Engineer: The target is a ferritin-like diiron domain-containing protein from an Elusimicrobiota bacterium, possibly just one domain of it, and the binder is a nanobody.

Target sequence: MEKLLELLNLAFEMEYVDVFLYLKEAGMFKKKIVAGEKLAKIFEEFSQMELIHADRLAMKIIELGGKAHWTFRTLEPSSSLREVLKKHLESETKAYHLYSEIIKITEELDFNLILKGIREDEKEHIEKVTDILKKLK

Starting nanobody: DVQLVESGGGLVQPGGSLRLSCAASESIFRIGSMAWYRQGPGEQRELVAVIATGGKANYADSVKGRFTISRDNAKNMVYLLMSNLRPEDTAVYYCNRLYTDPWGQGTQVTVSS

In silico complex, binder last:
Amino acid sequence: MEKLLELLNLAFEMEYVDVFLYLKEAGMFKKKIVAGEKLAKIFEEFSQMELIHADRLAMKIIELGGKAHWTFRTLEPSSSLREVLKKHLESETKAYHLYSEIIKITEELDFNLILKGIREDEKEHIEKVTDILKKLK
Amino acid sequence: DVQLVESGGGLVQPGGSLRLSCAASESIFRIGSMAWYRQGPGEQRELVAVIATGGKANYADSVKGRFTISRDNAKNMVYLLMSNLRPEDTAVYYCNRLYTDPWGQGTQVTVSS
Repeated sequence: MEKLLELLNLAFEMEYVDVFLYLKEAGMFKKKIVAGEKLAKIFEEFSQMELIHADRLAMKIIELGGKAHWTFRTLEPSSSLREVLKKHLESETKAYHLYSEIIKITEELDFNLILKGIREDEKEHIEKVTDILKKLK
Repeated sequence: DVQLVESGGGLVQPGGSLRLSCAASESIFRIGSMAWYRQGPGEQRELVAVIATGGKANYADSVKGRFTISRDNAKNMVYLLMSNLRPEDTAVYYCNRLYTDPWGQGTQVTVSS
């Protein structure tokens, strides 16, 4: 199943990048903005969720005979909170649609249900990021 | 350190109902979707139902229409209302996030005439 493995690896890389981006951004904004500690806690929780998603995807990729692989690259988040939130909104939306495509081609019932759960987590990230972005205005 | 406590299991006749409860630590509960799983005798653990933080639920086909997952975010609780129970629903039921350690002790549900 080359297409399924290809899409799972794309999703794995997206999730794994966000683990580190959210963690770095939490540290960046914690003491630099009003309510920064509250924002940092939100971002730290998002990072933990993305790690759970990445781990589950890696397990499935290996089960299917693939390799869970990602390319190391330097992660430099914007110093602008507004720009950071906009970029996350874009990436989370792409992730939501990617999971929808994977769900369409996944035949295994348990994994299909897991993917629906992960997709709903992405949707809730989108909603939370959108709410934070609106309050910045 | 015990972070998940399942309860509410028991012996019930076919066609009966049970409500399972799951108390989760705040660190487990807040992160995202919660789920109920079950493991029958000699079987692997299988996913039964998933509920997102906002309440959107998804179910395995084998339980759809008979089971209802719900959550109380203020109390860090997840519930599974099981109706029209069948012998094949006999299992130890677990709650957790999406297939991650740690696991609780589970609660036994036995459906027997």

How does it sit?

Analyst: Every structure and outcome here is computed, and none is measured. Numbering is sequential along each chain, with no antibody scheme.

The nanobody lies against the target's helices. In CDR1, Arg30 forms a salt bridge with target Glu45, Ile31 rests on target Gln48 and Met49, and Ser33 hydrogen-bonds to target Asp121 and the Gly117 backbone. CDR2 runs along the target from Leu113 to Glu124, and framework Leu47 covers target Leu113 and Ile114. In CDR3, Arg97 meets target Ile52, while Leu98 lies against target Gly117 and Ile118.

Engineer: What does L98H do in CDR3?

Analyst: It is expected to hurt. Binder His98 keeps target Ile118, leaves Gly117 and reaches Ile52 and Arg56, with a backbone hydrogen bond to the arginine. Despite these additions, a polar ring may suit the isoleucine patch less well than leucine does. The starting design remains the reference, the best so far.

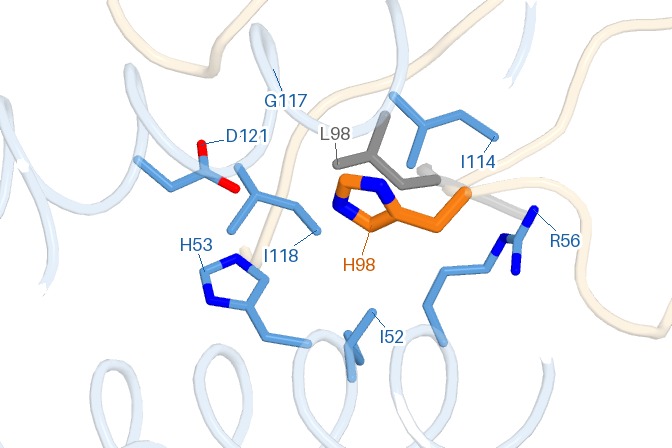
L98H near target Ile52, Arg56 and Ile118, with the old side chain gray, the new one orange and target residues blue. Here and below, any dashes link polar atoms that lie close in one sampled model; the description keeps to bonds found in a majority of the models.

Engineer: What about R30F with S33G, both in CDR1?

Analyst: The pair ranks worse. Binder Phe30 gives up the salt bridge to target Glu45 and finds no lasting partner. Gly33 keeps its backbone bond to target Asp121, but without a hydroxyl it loses the other bonds to Asp121 and Gly117. Either loss could be responsible.

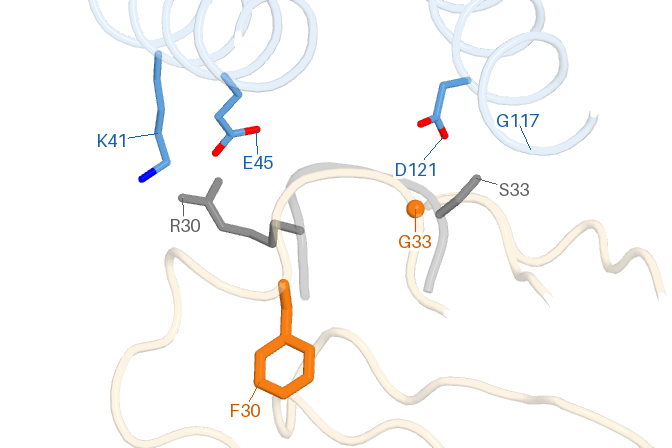
R30F and S33G with target Lys41, Glu45, Gly117 and Asp121.

Engineer: And R30G together with T53S in CDR2?

Analyst: Predicted affinity rises. Binder Gly30 only grazes the target, giving up the Glu45 salt bridge but also escaping the like charge of Lys41. Where Thr53 bonded through its backbone to target Glu124, Ser53 bonds to Asp121 through both backbone and side chain. Binder Phe29 settles onto target Glu124 and Lys128, while Ile31 leaves target Gln48 and Met49. The smaller residues may let the loops reseat, though neither can be credited alone. This variant becomes the reference.

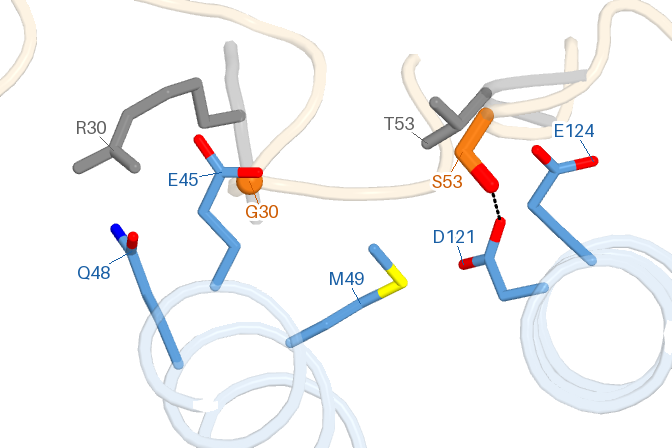
R30G and T53S near target Glu45, Met49, Asp121 and Glu124, with the old binder laid onto the new pose.

Engineer: What if that serine becomes aspartate, S53D?

Analyst: The modelled interaction gets much weaker. Binder Asp53 loses the serine's bonds to target Asp121 and brings a negative charge close to Glu124. Binder Phe29 also leaves target Glu124 and Lys128. Repulsion from this acidic patch is the likely cause.

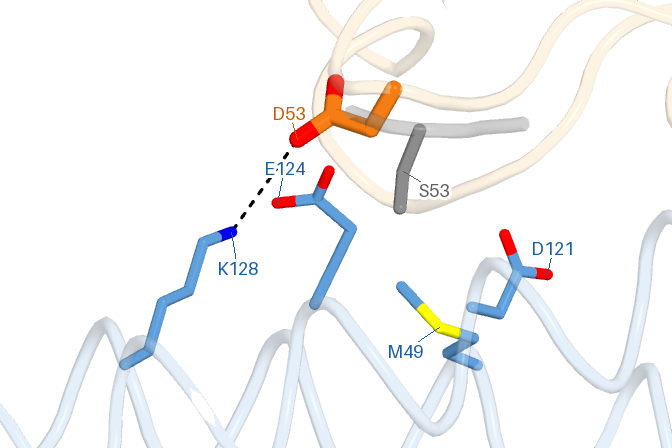
S53D among target Met49, Asp121, Glu124 and Lys128.

Engineer: How do V50S and K56R fare in CDR2?

Analyst: Together they are predicted to be very damaging. In the reference, binder Val50 rests on target Leu113 and binder Lys56 on target Glu120. The variant cannot be placed reliably, so its contacts explain nothing. Losing valine's nonpolar surface is a plausible cost, but the arginine could also contribute.

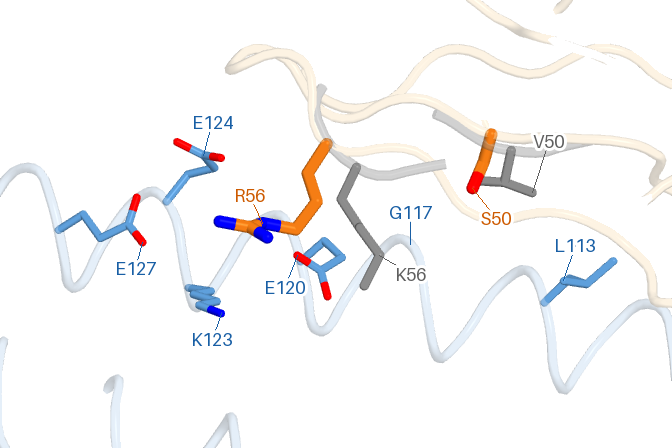
V50S and K56R with target Leu113, Glu120 and Glu124.

Engineer: What happens with S33L?

Analyst: Predicted affinity falls. Binder Leu33 touches target Gly117, Ile118 and Asp121 but makes none of serine's hydrogen bonds. Binder Ser53 and Gly54 now bond to target Glu124, which binder Phe29 leaves. Nonpolar contact seems a poor replacement for a hydroxyl beside the aspartate.

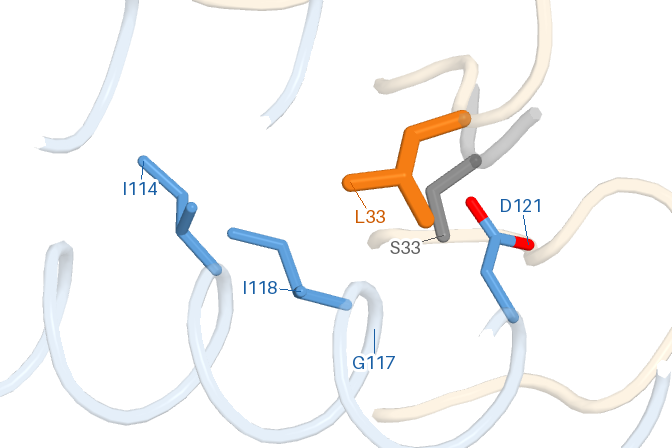
S33L beside target Gly117, Ile118 and Asp121.

Engineer: And S33N combined with L98Y?

Analyst: That ranks far worse. Binder Asn33 still bonds to the backbone of target Gly117 but loses Asp121. Tyr98 rests on target Ile52, abandoning leucine's contacts with Ile114 and Ile118 and its backbone bond to Arg56. Both sites are disturbed, so the cost cannot be divided between them.

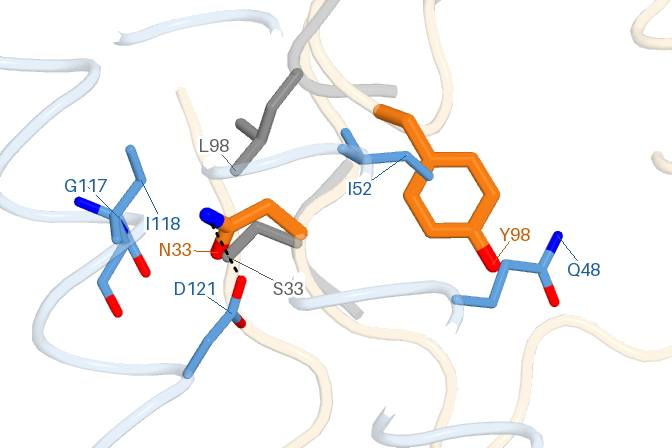
S33N and L98Y near target Ile52, Gly117, Ile118 and Asp121, with the old binder laid onto the new pose.

Engineer: What about G30D with S33T?

Analyst: The combination is expected to hurt. Binder Thr33 preserves serine's bonds to target Gly117 and Asp121, while Asp30, like the glycine, only skims the surface. Binder Lys56 gains a salt bridge to target Glu120, but Phe29 loses target Glu124 and Leu98 trades target Ile114 for Ile52. An acid near target Glu45 might be unfavorable, though the contacts don't settle it.

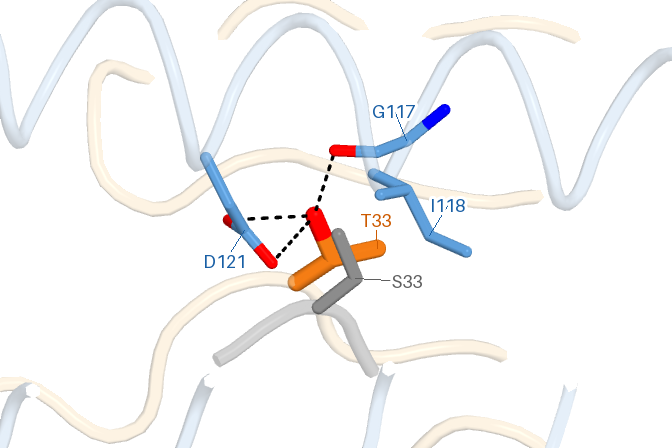
S33T with target Gly117, Ile118 and Asp121.

Engineer: How about two tyrosines, G32Y in CDR1 and A52Y in CDR2?

Analyst: Predicted affinity falls sharply. In the reference, binder Gly32 brushes target Met49 and Asp121, and Ala52 sits against target Glu120. No dependable binding arrangement emerges for the variant. One or both rings may be too large for places that held such small residues.

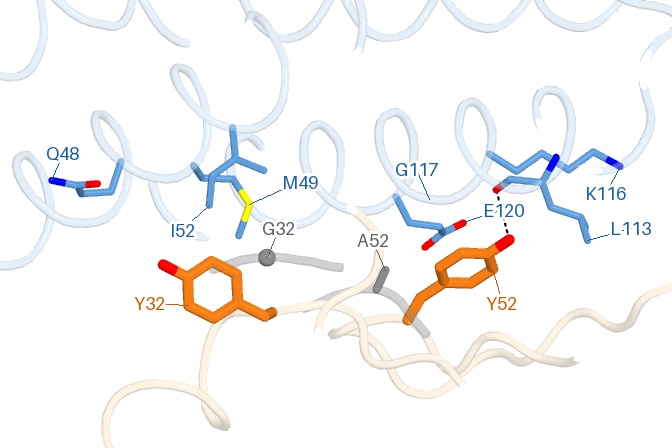
G32Y and A52Y near target Met49, Gly117 and Glu120.

Engineer: What does Y59W do in CDR2?

Analyst: It is predicted to be tolerated, with about the same rank. Either ring only brushes target Leu113, so the extra bulk probably has little to act on. Binder Ser53 picks up target Met49, but the reference stays as it is.

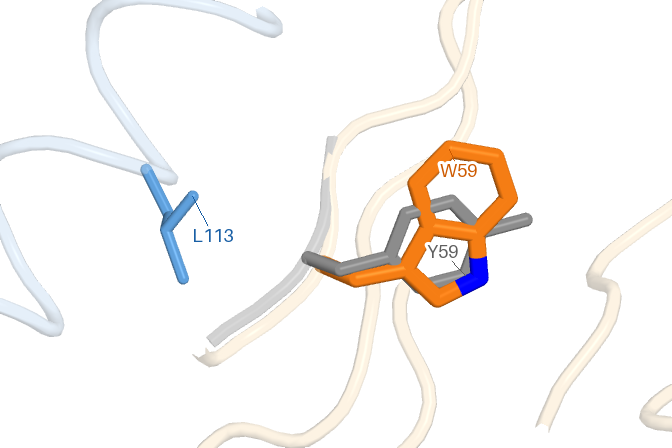
Y59W beside target Leu113.

Engineer: And S33R?

Analyst: It ranks far worse, and the model finds no convincing placement. Arginine might seem a natural partner for target Asp121, but binder Ser33 nestles against target Gly117, where a long side chain probably cannot fit.

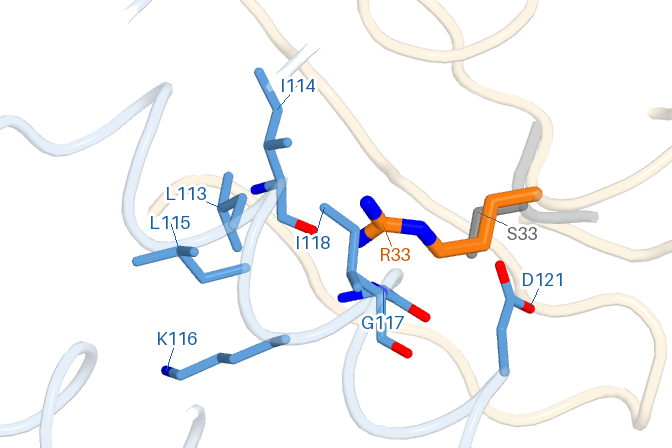
S33R near target Gly117, Ile118 and Asp121, with the variant laid onto the earlier design's pose.

Engineer: What about I31W in CDR1?

Analyst: The modelled interaction gets stronger. Binder Trp31 lies on target Ile52, as the isoleucine did, and binder Phe29 and Ser53 both gain contact with target Met49. The broad indole may cover this nonpolar surface better and help seat its neighbors. This single substitution is carried into the new reference.

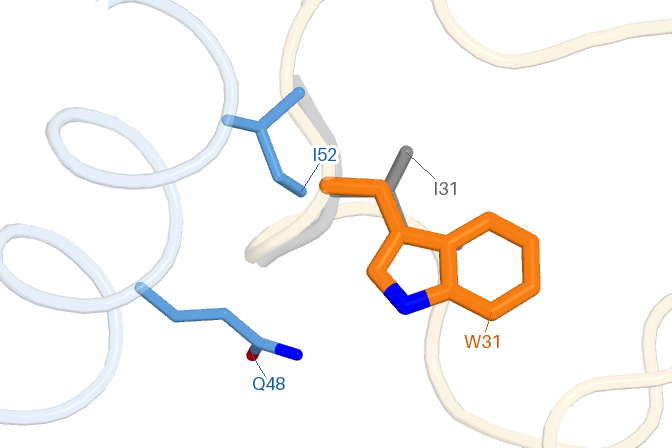
I31W with target Gln48 and Ile52.

Engineer: What does L98Y do by itself?

Analyst: It is predicted to be severely damaging. Binder Tyr98 keeps leucine's contacts with target Arg56 and Ile118, adds Ile52 and Ile114, and hydrogen-bonds to target His53 and Asp121. Those gains don't explain the drop. As with histidine, a larger, more polar ring may fit poorly here, however much it touches.

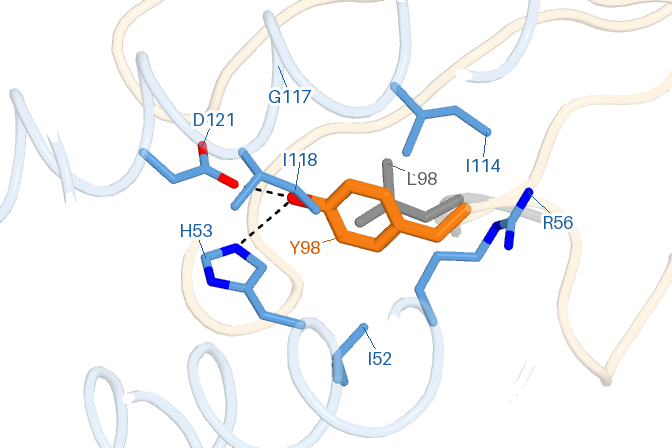
L98Y among target Ile52, His53, Arg56, Ile118 and Asp121.

Engineer: And S33T paired with Y99V in CDR3?

Analyst: That is predicted to be advantageous. Binder Thr33 again keeps the bonds to target Gly117 and Asp121. Tyr99 only grazed target Arg56 and Met59, whereas Val99 sits against Ile52 and Asp55. The new contact is a plausible source of the gain, but neither substitution is isolated. Both enter the reference.

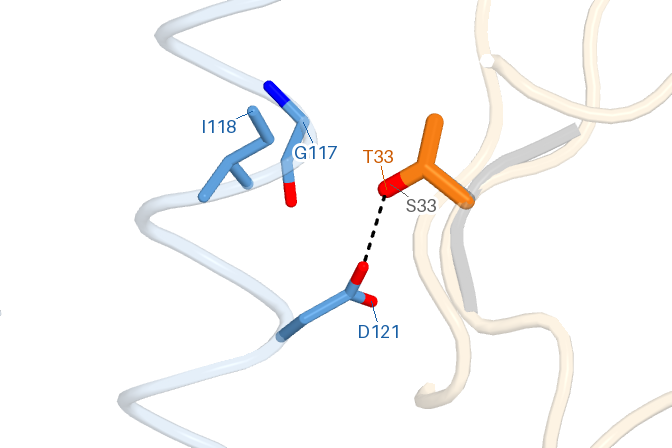
S33T next to target Gly117, Ile118 and Asp121.

Engineer: What if arginine returns, G30R?

Analyst: The ranking hardly moves. Binder Arg30 keeps the glycine's backbone-to-backbone hydrogen bond with target Met49 and leans on Glu45 and Gln48, without the original salt bridge. In this setting the backbone seems to matter more than the side chain. The reference keeps glycine.

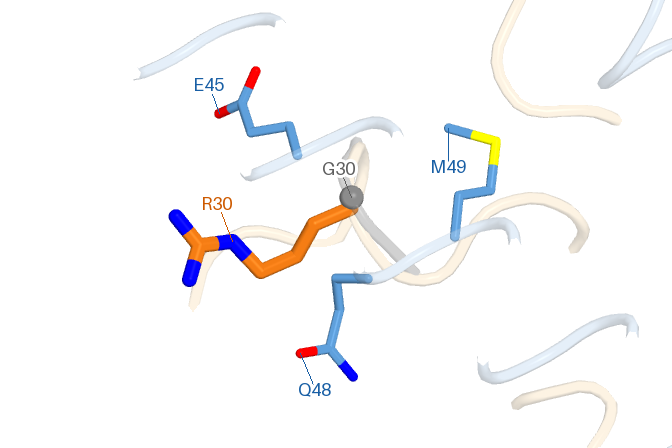
G30R with target Glu45, Gln48 and Met49.

Engineer: How do Y59F and V99I fare?

Analyst: Predicted affinity is essentially unchanged. Binder Phe59 skims target Leu113 as tyrosine did, and Ile99 meets target Ile52 and Asp55 as valine did. These conservative substitutions preserve the contacts, and neither is carried forward.

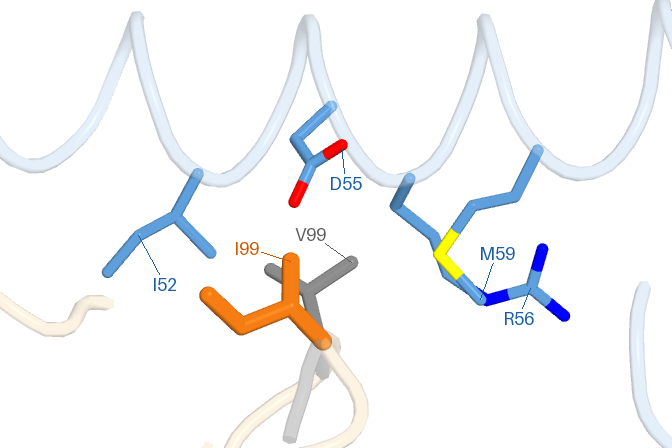
V99I near target Ile52, Asp55, Arg56 and Met59.

Engineer: Which design is best overall?

Analyst: The one carrying R30G, I31W, S33T, T53S and Y99V. It ranks far better than the start, and its interface is predicted with confidence.

Its sequence is: DVQLVESGGGLVQPGGSLRLSCAASESIFGWGTMAWYRQGPGEQRELVAVIASGGKANYADSVKGRFTISRDNAKNMVYLLMSNLRPEDTAVYYCNRLVTDPWGQGTQVTVSS

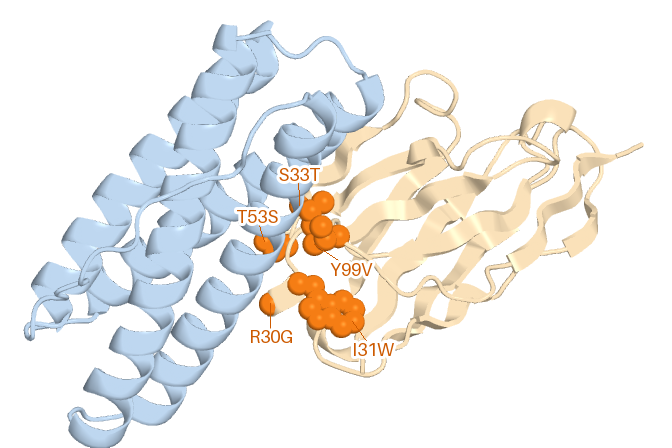
The whole final complex, with the target pale blue, the binder pale orange and side chains that differ from the start as orange spheres.

Engineer: So what does this target want from a binder?

Analyst: The predictions favor small hydroxyl side chains around target Asp121: serine or threonine at binder position 33, also bonding to the Gly117 backbone, and serine at binder position 53.

Around that polar center they favor nonpolar cover. Binder Trp31 and a branched residue at 99, valine or isoleucine, lie on target Ile52. Binder Leu98 covers target Ile114 and Ile118, binder Leu47 and Val50 meet target Leu113, and binder Phe29 spans target Phe46, Met49 and Glu124. Binder position 30 supplies a backbone bond to target Met49 with either glycine or arginine, and binder position 59 accepts different aromatics.

On the binder, the predictions argue against an acid at 53, leucine or arginine at 33, and histidine or tyrosine at 98. They also disfavor tyrosines at 32 and 52, and V50S with K56R, though only as pairs. Extra contacts alone do not reliably raise predicted affinity; size and polarity appear to need matching to each spot.